The target was an acetyltransferase from Lactobacillaceae, and the site addressed was a surface patch of helix and adjoining loop.

Target sequence: MVVELKKLDMNHSLEFWELAFSDPKAEWRNWNGPYFDNHYPTRKDWVAGRELDYLENDMRKIIYVDGEMVGSVSAYYDDGYLERWLEVGLAIYDERKWGRGIGRQALELWIDELFQRISLPHVGLTTWSGNQRMMKLADRLGLKCEGRIRKVRYWQNTYYDSVKYGVLREEWENR

Starting sequence of the 63-residue minibinder: MNREMSEEQLEELKELYRKAKSLGKDATDKFKEVYFEQYEAGKDMKETVKALREKVKELVAEQ

Predicted structure:
């Protein structure tokens, strides 16, 4: 199994949309902050310009497994224009591919690349207590649980915690 | 449909989009409308960037 991260190019833009966003009932949506009012792009939204946030973007890469497009990784600044607080995201859009170590390998490659390319001391990952799979993944990566804000995420009549993980550059380099 | 573009063309397109977003939702919606119209009309990316450059210039002037 070969896991690779590549920028999305124009020739594969609609293929990516089909994988990621074409099914309004895709299982991955139930785990990607479902307590938000998420508005994933329709095909029209995508070709109308939403794709421009993704195309050839150093902060959003596509996960390929043995040449097959399966997911994406992202990076964003939690502090906006200050650009001192880097956070990562991960999605694998086909739930049949979960539990195979793809997410762990993708985030290892991504965090490696981000530390090489961006001169910051910390990479963070925020998830929620309802997403046990992501919490376990963060633990297996060696990320530290840096904060847990109790009962601030409401979903299906239950309050869940916001859980913040992170790793320092020196910790990552010596792991 | 020919969606091929150089890295320079894509970077300009992304800069135009960021500029439209900085002007607010109405300007962003107008930008997206032109981008979609170019796509539907089968315009190549040179033509699309040119149309959007003109549109963003108009949007900035309306400030």
């Amino acid at each position: 199994m070969v896991v690779e991260l590549k920028k999305l190019d124009m020739n594969h833009s609609l293929e990516f949309w089909e994988l990621a966003f074409s099914d309004p009932k895709a299982e991955w949506r139930n785990w990607n902050g479902p307590y938000f009012d998420n508005h994933y792009p329709t095909r029209k939204d995508w070709v109308a310009g939403r794709e421009l946030d993704y195309l050839e973007n150093d902060m959003r890469k596509i996960i390929y497994v043995d040449g097959e497009m399966v997911g994406s990784v992202s990076a964003y600044y939690d502090d906006g224009y200050l650009e001192r607080w880097l956070e990562v995201g991960l999605a694998i859009y086909d739930e049949r591919k979960w539990g195979r170590g793809i997410g762990r390998q993708a985030l290892e490659l991504w965090i490696d690349e981000l530390f090489q390319r961006i001169s910051l001391p910390h990479v963070g990952l925020t998830t929620w207590s309802g997403n046990q799979r992501m919490m376990k993944l963060a633990d297996r990566l060696g990320l530290k649980c840096e904060g847990r804000i109790r009962k601030v995420r409401y979903w299906q009549n239950t309050y869940y915690d916001s859980v913040k993980y992170g790793v320092l550059r020196e910790e990552w380099e010596n792991r | 449909m020919n969606r091929e573009m150089s890295e320079e063309q894509l970077e300009e397109l992304k800069e135009l989009y960021r500029k439209a977003k900085s002007l607010g939702k109405d300007a962003t919606d107008k930008f997206k409308e032109v981008y979609f119209e170019q796509y539907e009309a089968g315009k190549d990316m040179k033509e699309t960037v040119k149309a959007l450059r003109e549109k963003v210039k108009e949007l900035v002037a309306e400030q």

All structures and binding effects described here were computed, not measured. In the starting model, binder Tyr17 (first helix) and Phe31 (second helix) lay against target Leu52. Further along the second helix, Tyr35 covered target Ala48, Gly49, Glu51 and Leu52 and hydrogen-bonded to Glu51, while Phe36 met target Ala48 and Tyr39 met target Val47. Binder Arg3, in a loop, formed a salt bridge with target Glu51. Each trial edited the current lead, which was initially this design.

Trial 1 combined p.Met5Leu, at a loop residue that grazed target Met10, with p.Tyr39Leu, at the ring resting on target Val47. Predicted affinity fell. The variant could not be placed reliably on the target, and the loss could not be assigned to either edit alone.

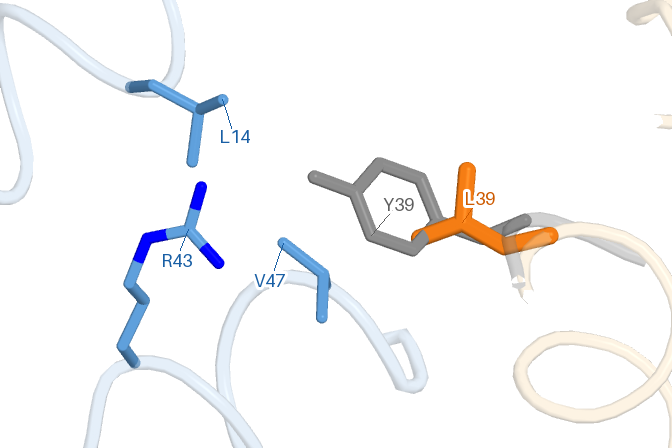
The p.Tyr39Leu edit, overlaid on the earlier pose, with the old side chain in gray, the new one in orange and target Leu14, Arg43 and Val47 in blue. Here and below, any dashes link polar atoms that lie close in one sampled model; the text follows the consensus of the predictions, so the two can differ.

In trial 2, p.Phe31Trp enlarged a ring that contacted target Leu52. The variant was predicted to bind worse. No dependable model of the complex emerged, but the bulkier indole may have fitted poorly in the space occupied by phenylalanine.

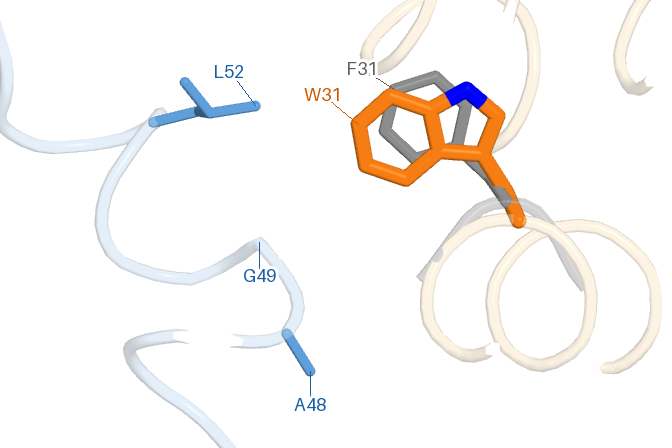
The p.Phe31Trp edit beside target Ala48, Gly49 and Leu52.

Trial 3 introduced p.Tyr39Glu, exchanging the ring on target Val47 for an acidic side chain. Predicted binding was greatly reduced, and the binder's position became uncertain. A carboxylate is costly to remove from water and would probably make a poor cover for a nonpolar valine.

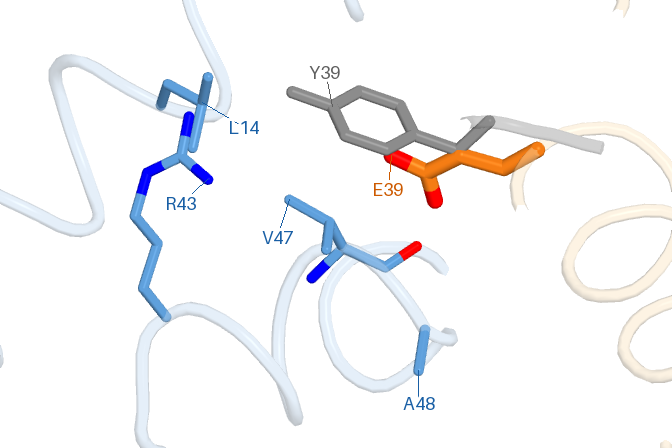
The p.Tyr39Glu edit with target Leu14, Arg43, Val47 and Ala48.

Trial 4 tested p.Lys32Leu in the second helix, where the lysine only brushed target Ala48. Predicted affinity dropped. The variant had no well-defined binding geometry, and the marginal original contact did not explain the loss.

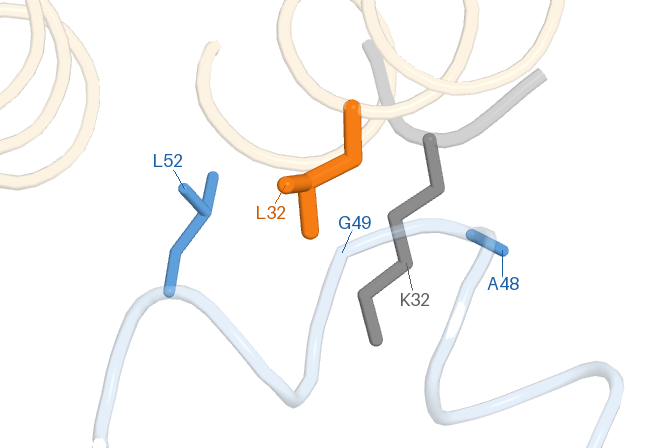
The p.Lys32Leu edit near target Ala48, Gly49 and Leu52.

In trial 5, p.Tyr39Ile replaced the tyrosine against target Val47 with a branched aliphatic residue. Predicted affinity fell sharply, leaving no trustworthy arrangement to inspect. Hydrophobicity alone appeared insufficient here, perhaps because isoleucine lacks the reach and flat face of the ring.

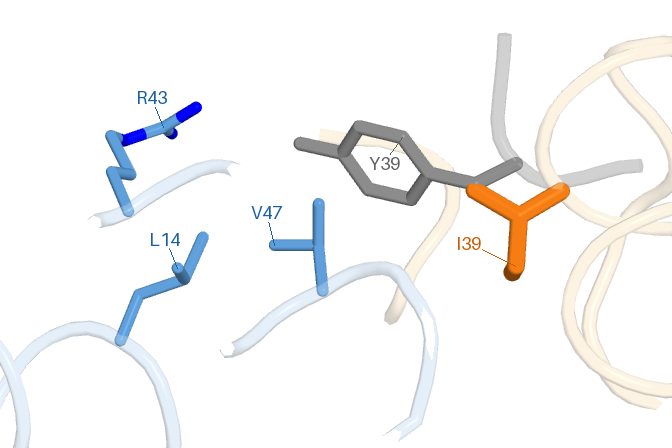
The p.Tyr39Ile edit with target Leu14, Arg43 and Val47.

Trial 6 made the edit p.Tyr17His at the first helix's contact with target Leu52. Predicted binding was reduced. The new contacts could not be established, although a smaller, more polar ring would plausibly shield the leucine less well.

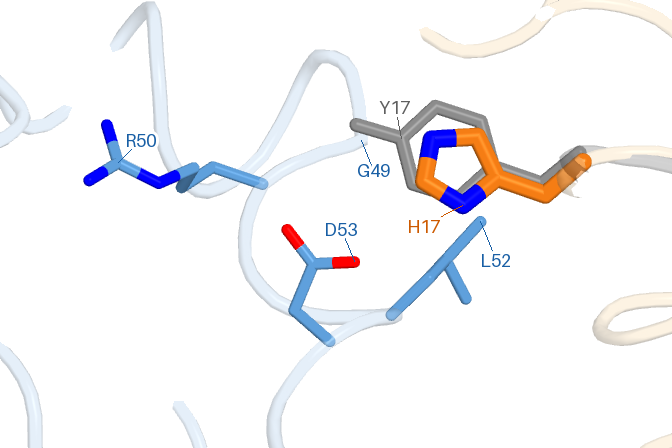
The p.Tyr17His edit, overlaid on the earlier pose, with target Gly49, Arg50, Leu52 and Asp53.

Trial 7 changed the same neighbor of target Leu52 through p.Tyr17Asn. This variant was also predicted to bind worse, and its placement was unresolved. Together with the histidine result, this suggested that binder position 17 needed a substantial nonpolar surface.

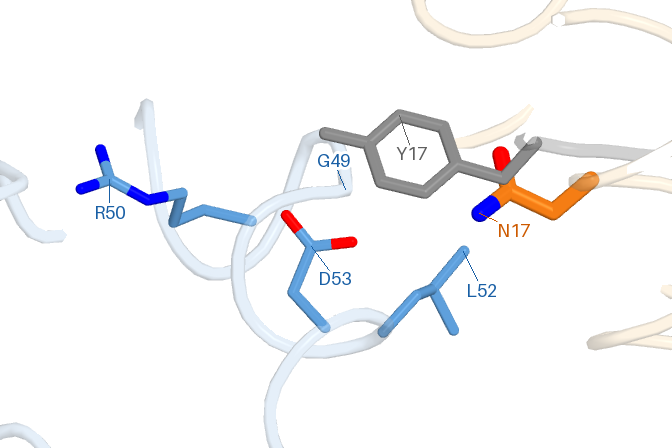
The p.Tyr17Asn edit near target Gly49, Arg50, Leu52 and Asp53.

In trial 8, p.Lys32Thr shortened the side chain that skimmed target Ala48. Predicted binding was essentially unchanged, and the edit was not kept. Threonine settled against that alanine without evident benefit. The lysine's charge therefore seemed dispensable in this design, and its removal alone was unlikely to explain the earlier leucine result.

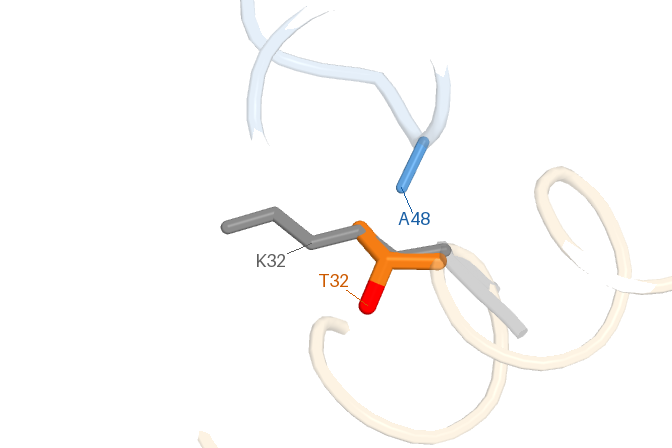
The p.Lys32Thr edit beside target Ala48.

Trial 9 applied p.Arg3Leu to the loop residue paired with target Glu51. Predicted affinity declined, and the complex could not be modelled with confidence. Leucine cannot form a salt bridge, so loss of the charge pair was a likely contributor.

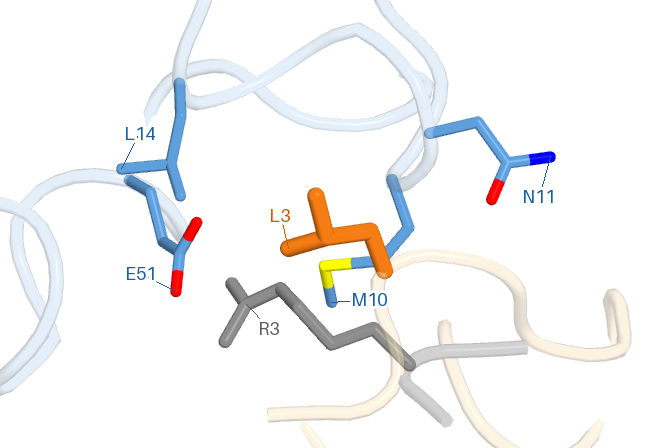
The p.Arg3Leu edit, overlaid on the earlier pose, with target Met10, Asn11, Leu14 and Glu51.

In trial 10, p.Phe31Val put a small branched residue in place of the ring on target Leu52. The outcome was reduced predicted binding, with no reliable orientation for the binder. Valine may have been too short to maintain the contact, and it is also less favorable in a helix.

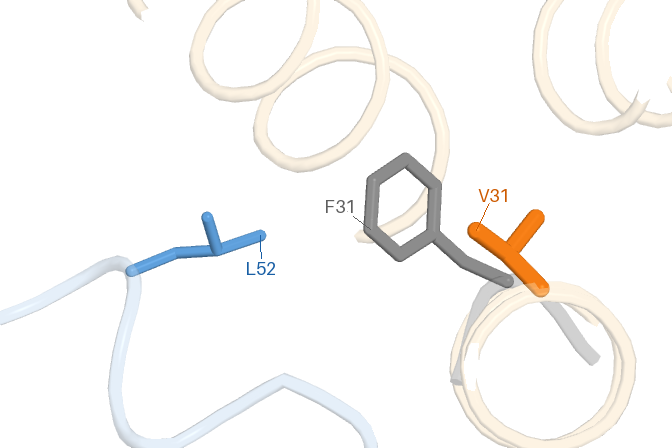
The p.Phe31Val edit beside target Leu52.

Trial 11, p.Phe31Tyr, added a hydroxyl to that same ring next to target Leu52. Predicted affinity fell, and the binding mode was again unclear. Since larger, smaller and more polar replacements had all lost ground, the position appeared to favor both the size and the nonpolar character of phenylalanine.

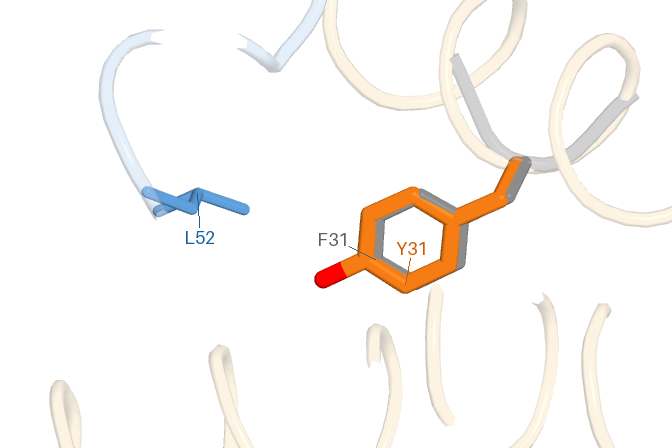
The p.Phe31Tyr edit, overlaid on the earlier pose, with target Leu52.

In trial 12, p.Tyr39Gly removed the side chain that leaned on target Val47. The variant was predicted to bind far worse, so the starting design remained the current lead. No credible placement was obtained, but glycine offers no side chain for packing and may also have loosened the helix.

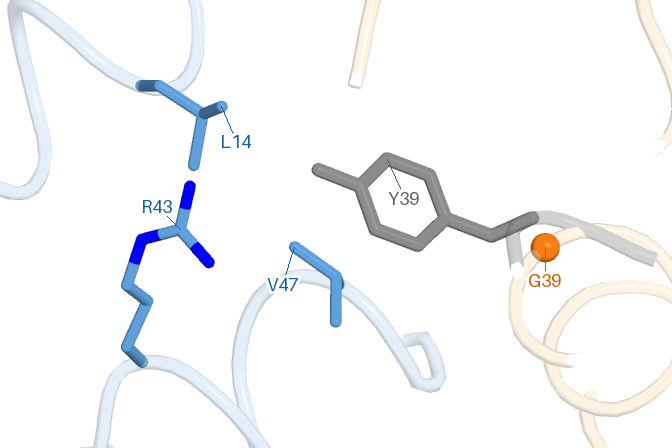
The p.Tyr39Gly edit with target Leu14, Arg43 and Val47.

Trial 13 paired p.Lys14Tyr with p.Tyr17Leu in the first helix. The lysine had made only glancing contact with target Leu55 and Glu56, and the original tyrosine had rested on target Leu52. Predicted affinity rose markedly, and both edits were carried forward. Binder Tyr14 hydrogen-bonded to target Asp9 and the backbone of Met10, and lay against Met10 and Glu56. Binder Leu17 contacted target Leu55 and Glu56. Elsewhere, binder Lys21 gained a hydrogen bond to the backbone of target Leu55, and binder Met45 reached target Met10. The gain probably arose because the first helix now bridged two target loops, although the share of each edit was not isolated.

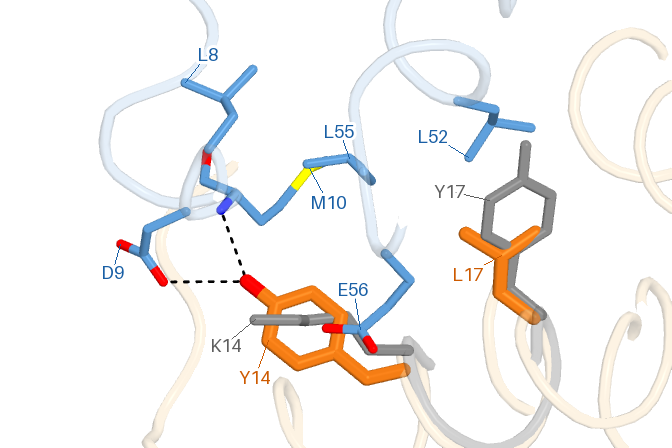
The p.Lys14Tyr and p.Tyr17Leu edits, with the earlier binder overlaid on the variant's pose, near target Asp9, Met10, Leu52, Leu55 and Glu56.

In trial 14, p.Leu13Phe enlarged a first-helix residue that sat against target Met10. Predicted binding improved, and the variant became the current lead. The phenylalanine kept that contact and extended to target Leu52 and Leu55, while binder Lys21 gained a hydrogen bond to the backbone of target Leu52. The broader ring likely joined these nonpolar target side chains into a more continuous buried patch.

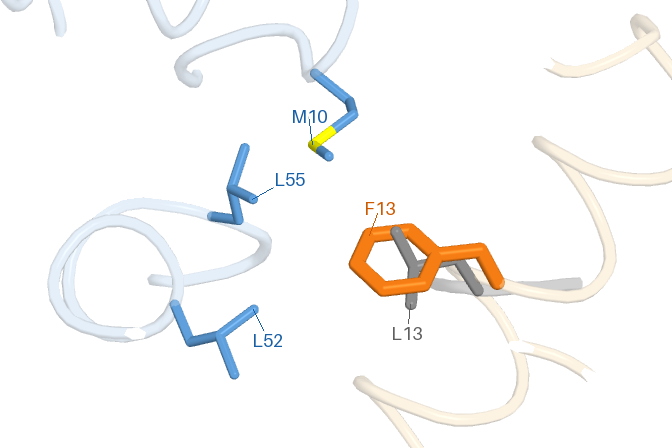
The p.Leu13Phe edit with target Met10, Leu52 and Leu55.

Trial 15 combined p.Met5Ile with p.Tyr14Lys. In the current lead, Met5 touched target Met10, and Tyr14 linked target Asp9, Met10 and Glu56 through hydrogen bonds and packing. Predicted affinity fell, and neither edit was kept. Binder Ile5 merely grazed target Asn11, Lys14 retained only the contact with target Glu56, and binder Arg18 stopped packing against that glutamate. A weaker hold on the target's Met10 loop was a plausible cause, to which either edit could have contributed.

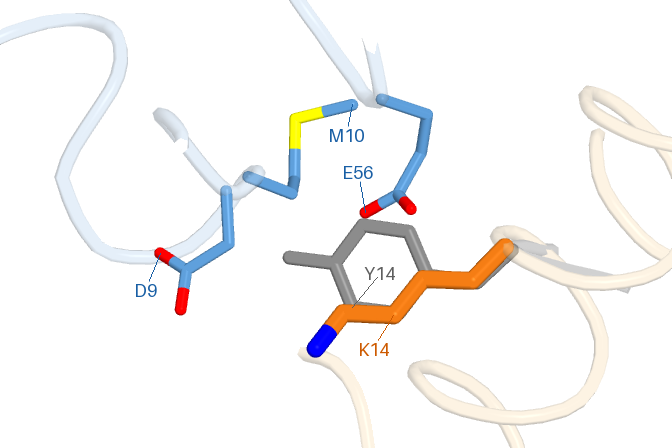
The p.Tyr14Lys edit with target Asp9, Met10 and Glu56.

In trial 16, p.Lys21Arg altered the first-helix residue that hydrogen-bonded to the backbone of target Leu52, Leu55 and Glu56. The variant was predicted to bind better and replaced the current lead. Arginine preserved those bonds and also lay against target Asn57. Binder Tyr14 traded its hydrogen bond to target Asp9 for packing and no longer packed against target Met10, while binder Leu17 lost contact with target Glu56. The wide, planar guanidinium group may have spanned the backbone carbonyls with better geometry than lysine's amine, outweighing these losses.

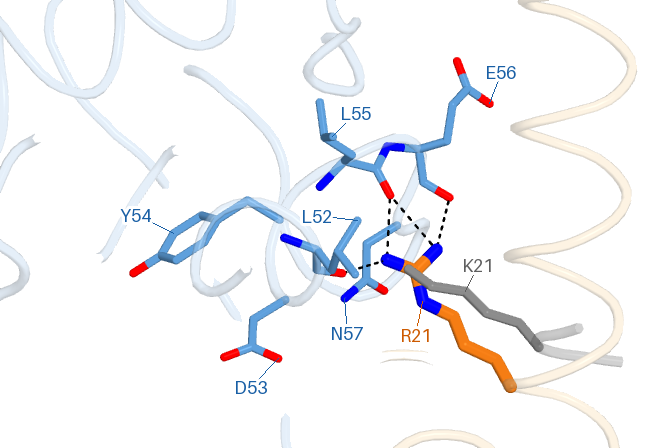
The p.Lys21Arg edit beside the target segment from Leu52 to Asn57.

Trial 17 tested p.Arg3Leu in this new background, where the arginine touched target Val47 as well as pairing with Glu51. Predicted binding was strongly reduced, and the edit was discarded. Leucine found no lasting contact with the target. Packing was also lost between binder Met5 and target Met10, binder Phe13 and target Leu55, and binder Tyr39 and target Lys44. These scattered losses suggested that the arginine anchored its loop and helped to seat both helices.

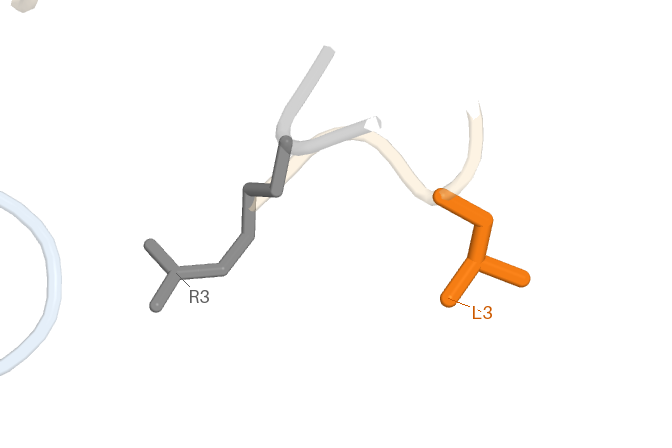
The p.Arg3Leu edit, with the earlier binder overlaid on the variant's pose and no target residue near enough to be drawn.

Trial 18 joined p.Arg3Tyr, at the contact with target Val47 and Glu51, to p.Phe13Ile, at the ring spanning target Met10, Leu52 and Leu55. Predicted affinity fell steeply, and the current lead stood. Binder Tyr3 lay against target Met10, Ser13 and Leu14 and hydrogen-bonded to Glu51, whereas binder Ile13 made no persistent target contact. The tyrosine's interactions apparently could not offset losing the salt bridge and the phenylalanine packing together, but the two effects could not be separated.

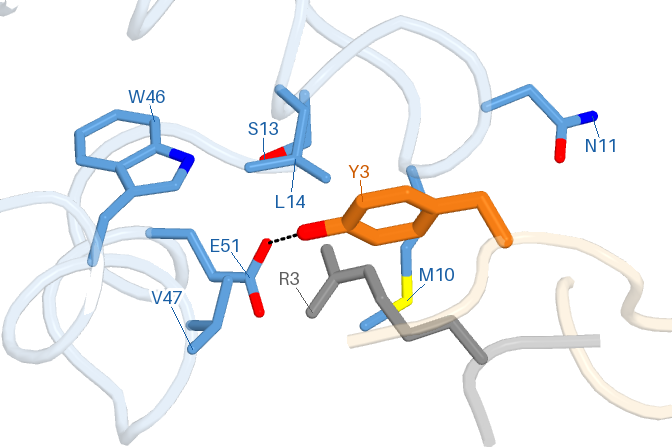
The p.Arg3Tyr edit with target Met10, Ser13, Leu14, Val47 and Glu51.

In trial 19, p.Arg18Tyr replaced a first-helix arginine that formed a salt bridge with target Glu56. Predicted binding stayed about the same, and the edit was not adopted. The tyrosine hydrogen-bonded to target Lys7 and to both the side chain and backbone of Glu56, against which it also rested, and binder Arg3 gained contact with target Leu14. These interactions may simply have balanced the lost charge pair.

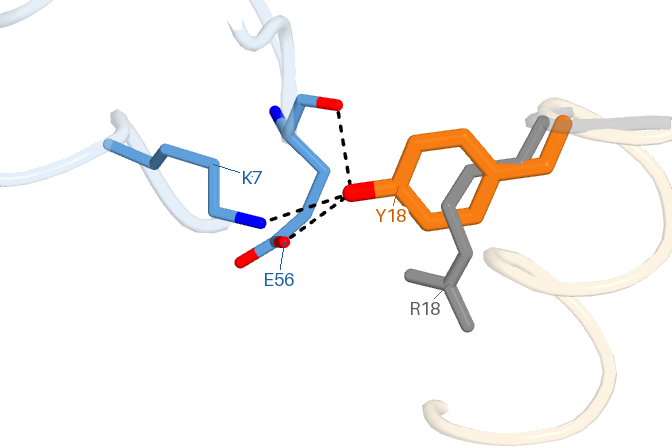
The p.Arg18Tyr edit with target Lys7 and Glu56.

The best design overall was that of trial 16, carrying p.Leu13Phe, p.Lys14Tyr, p.Tyr17Leu and p.Lys21Arg. It was predicted to bind far better than the starting design, and its interface was modelled with confidence.

Final sequence: MNREMSEEQLEEFYELLRKARSLGKDATDKFKEVYFEQYEAGKDMKETVKALREKVKELVAEQ

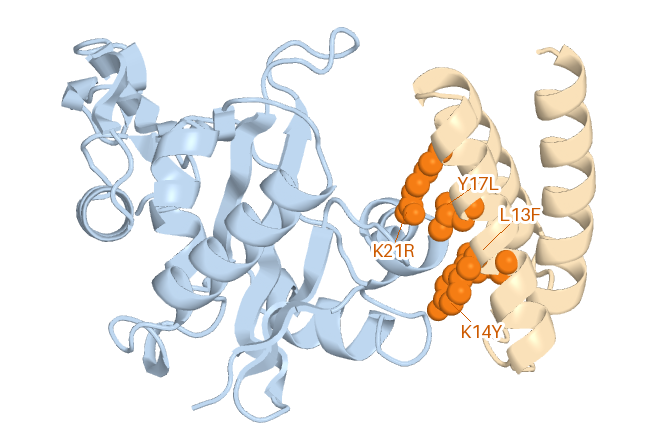
The whole final complex, with the target in pale blue, the binder in pale orange and the side chains that differ from the start as orange spheres.

Taken together, the predictions favored a binder that covered the target's nonpolar Met10, Leu52 and Leu55 and made polar contacts around them. On the binder's first helix, this meant a broad nonpolar ring at position 13, Tyr14 and Leu17 as a pair reaching the two target loops, and arginine at position 21 to donate hydrogen bonds to the target backbone. Binder position 18 engaged target Glu56 about equally well with arginine or tyrosine. In the binder's loop, Arg3 was the preferred partner for target Glu51.

On the second helix, the models favored keeping Phe31 against target Leu52 and Tyr39 against target Val47, although both were varied only in the starting design. Binder Tyr35 and Phe36 also lined the interface but were never edited. Binder Lys32 tolerated threonine early on, before it acquired the salt bridge to target Asp53 seen in the final model. The predictions argued against leucine at binder positions 3 and 32, smaller polar residues at 17, changes to the size or polarity of the ring at 31, and loss of the aromatic side chain at 39.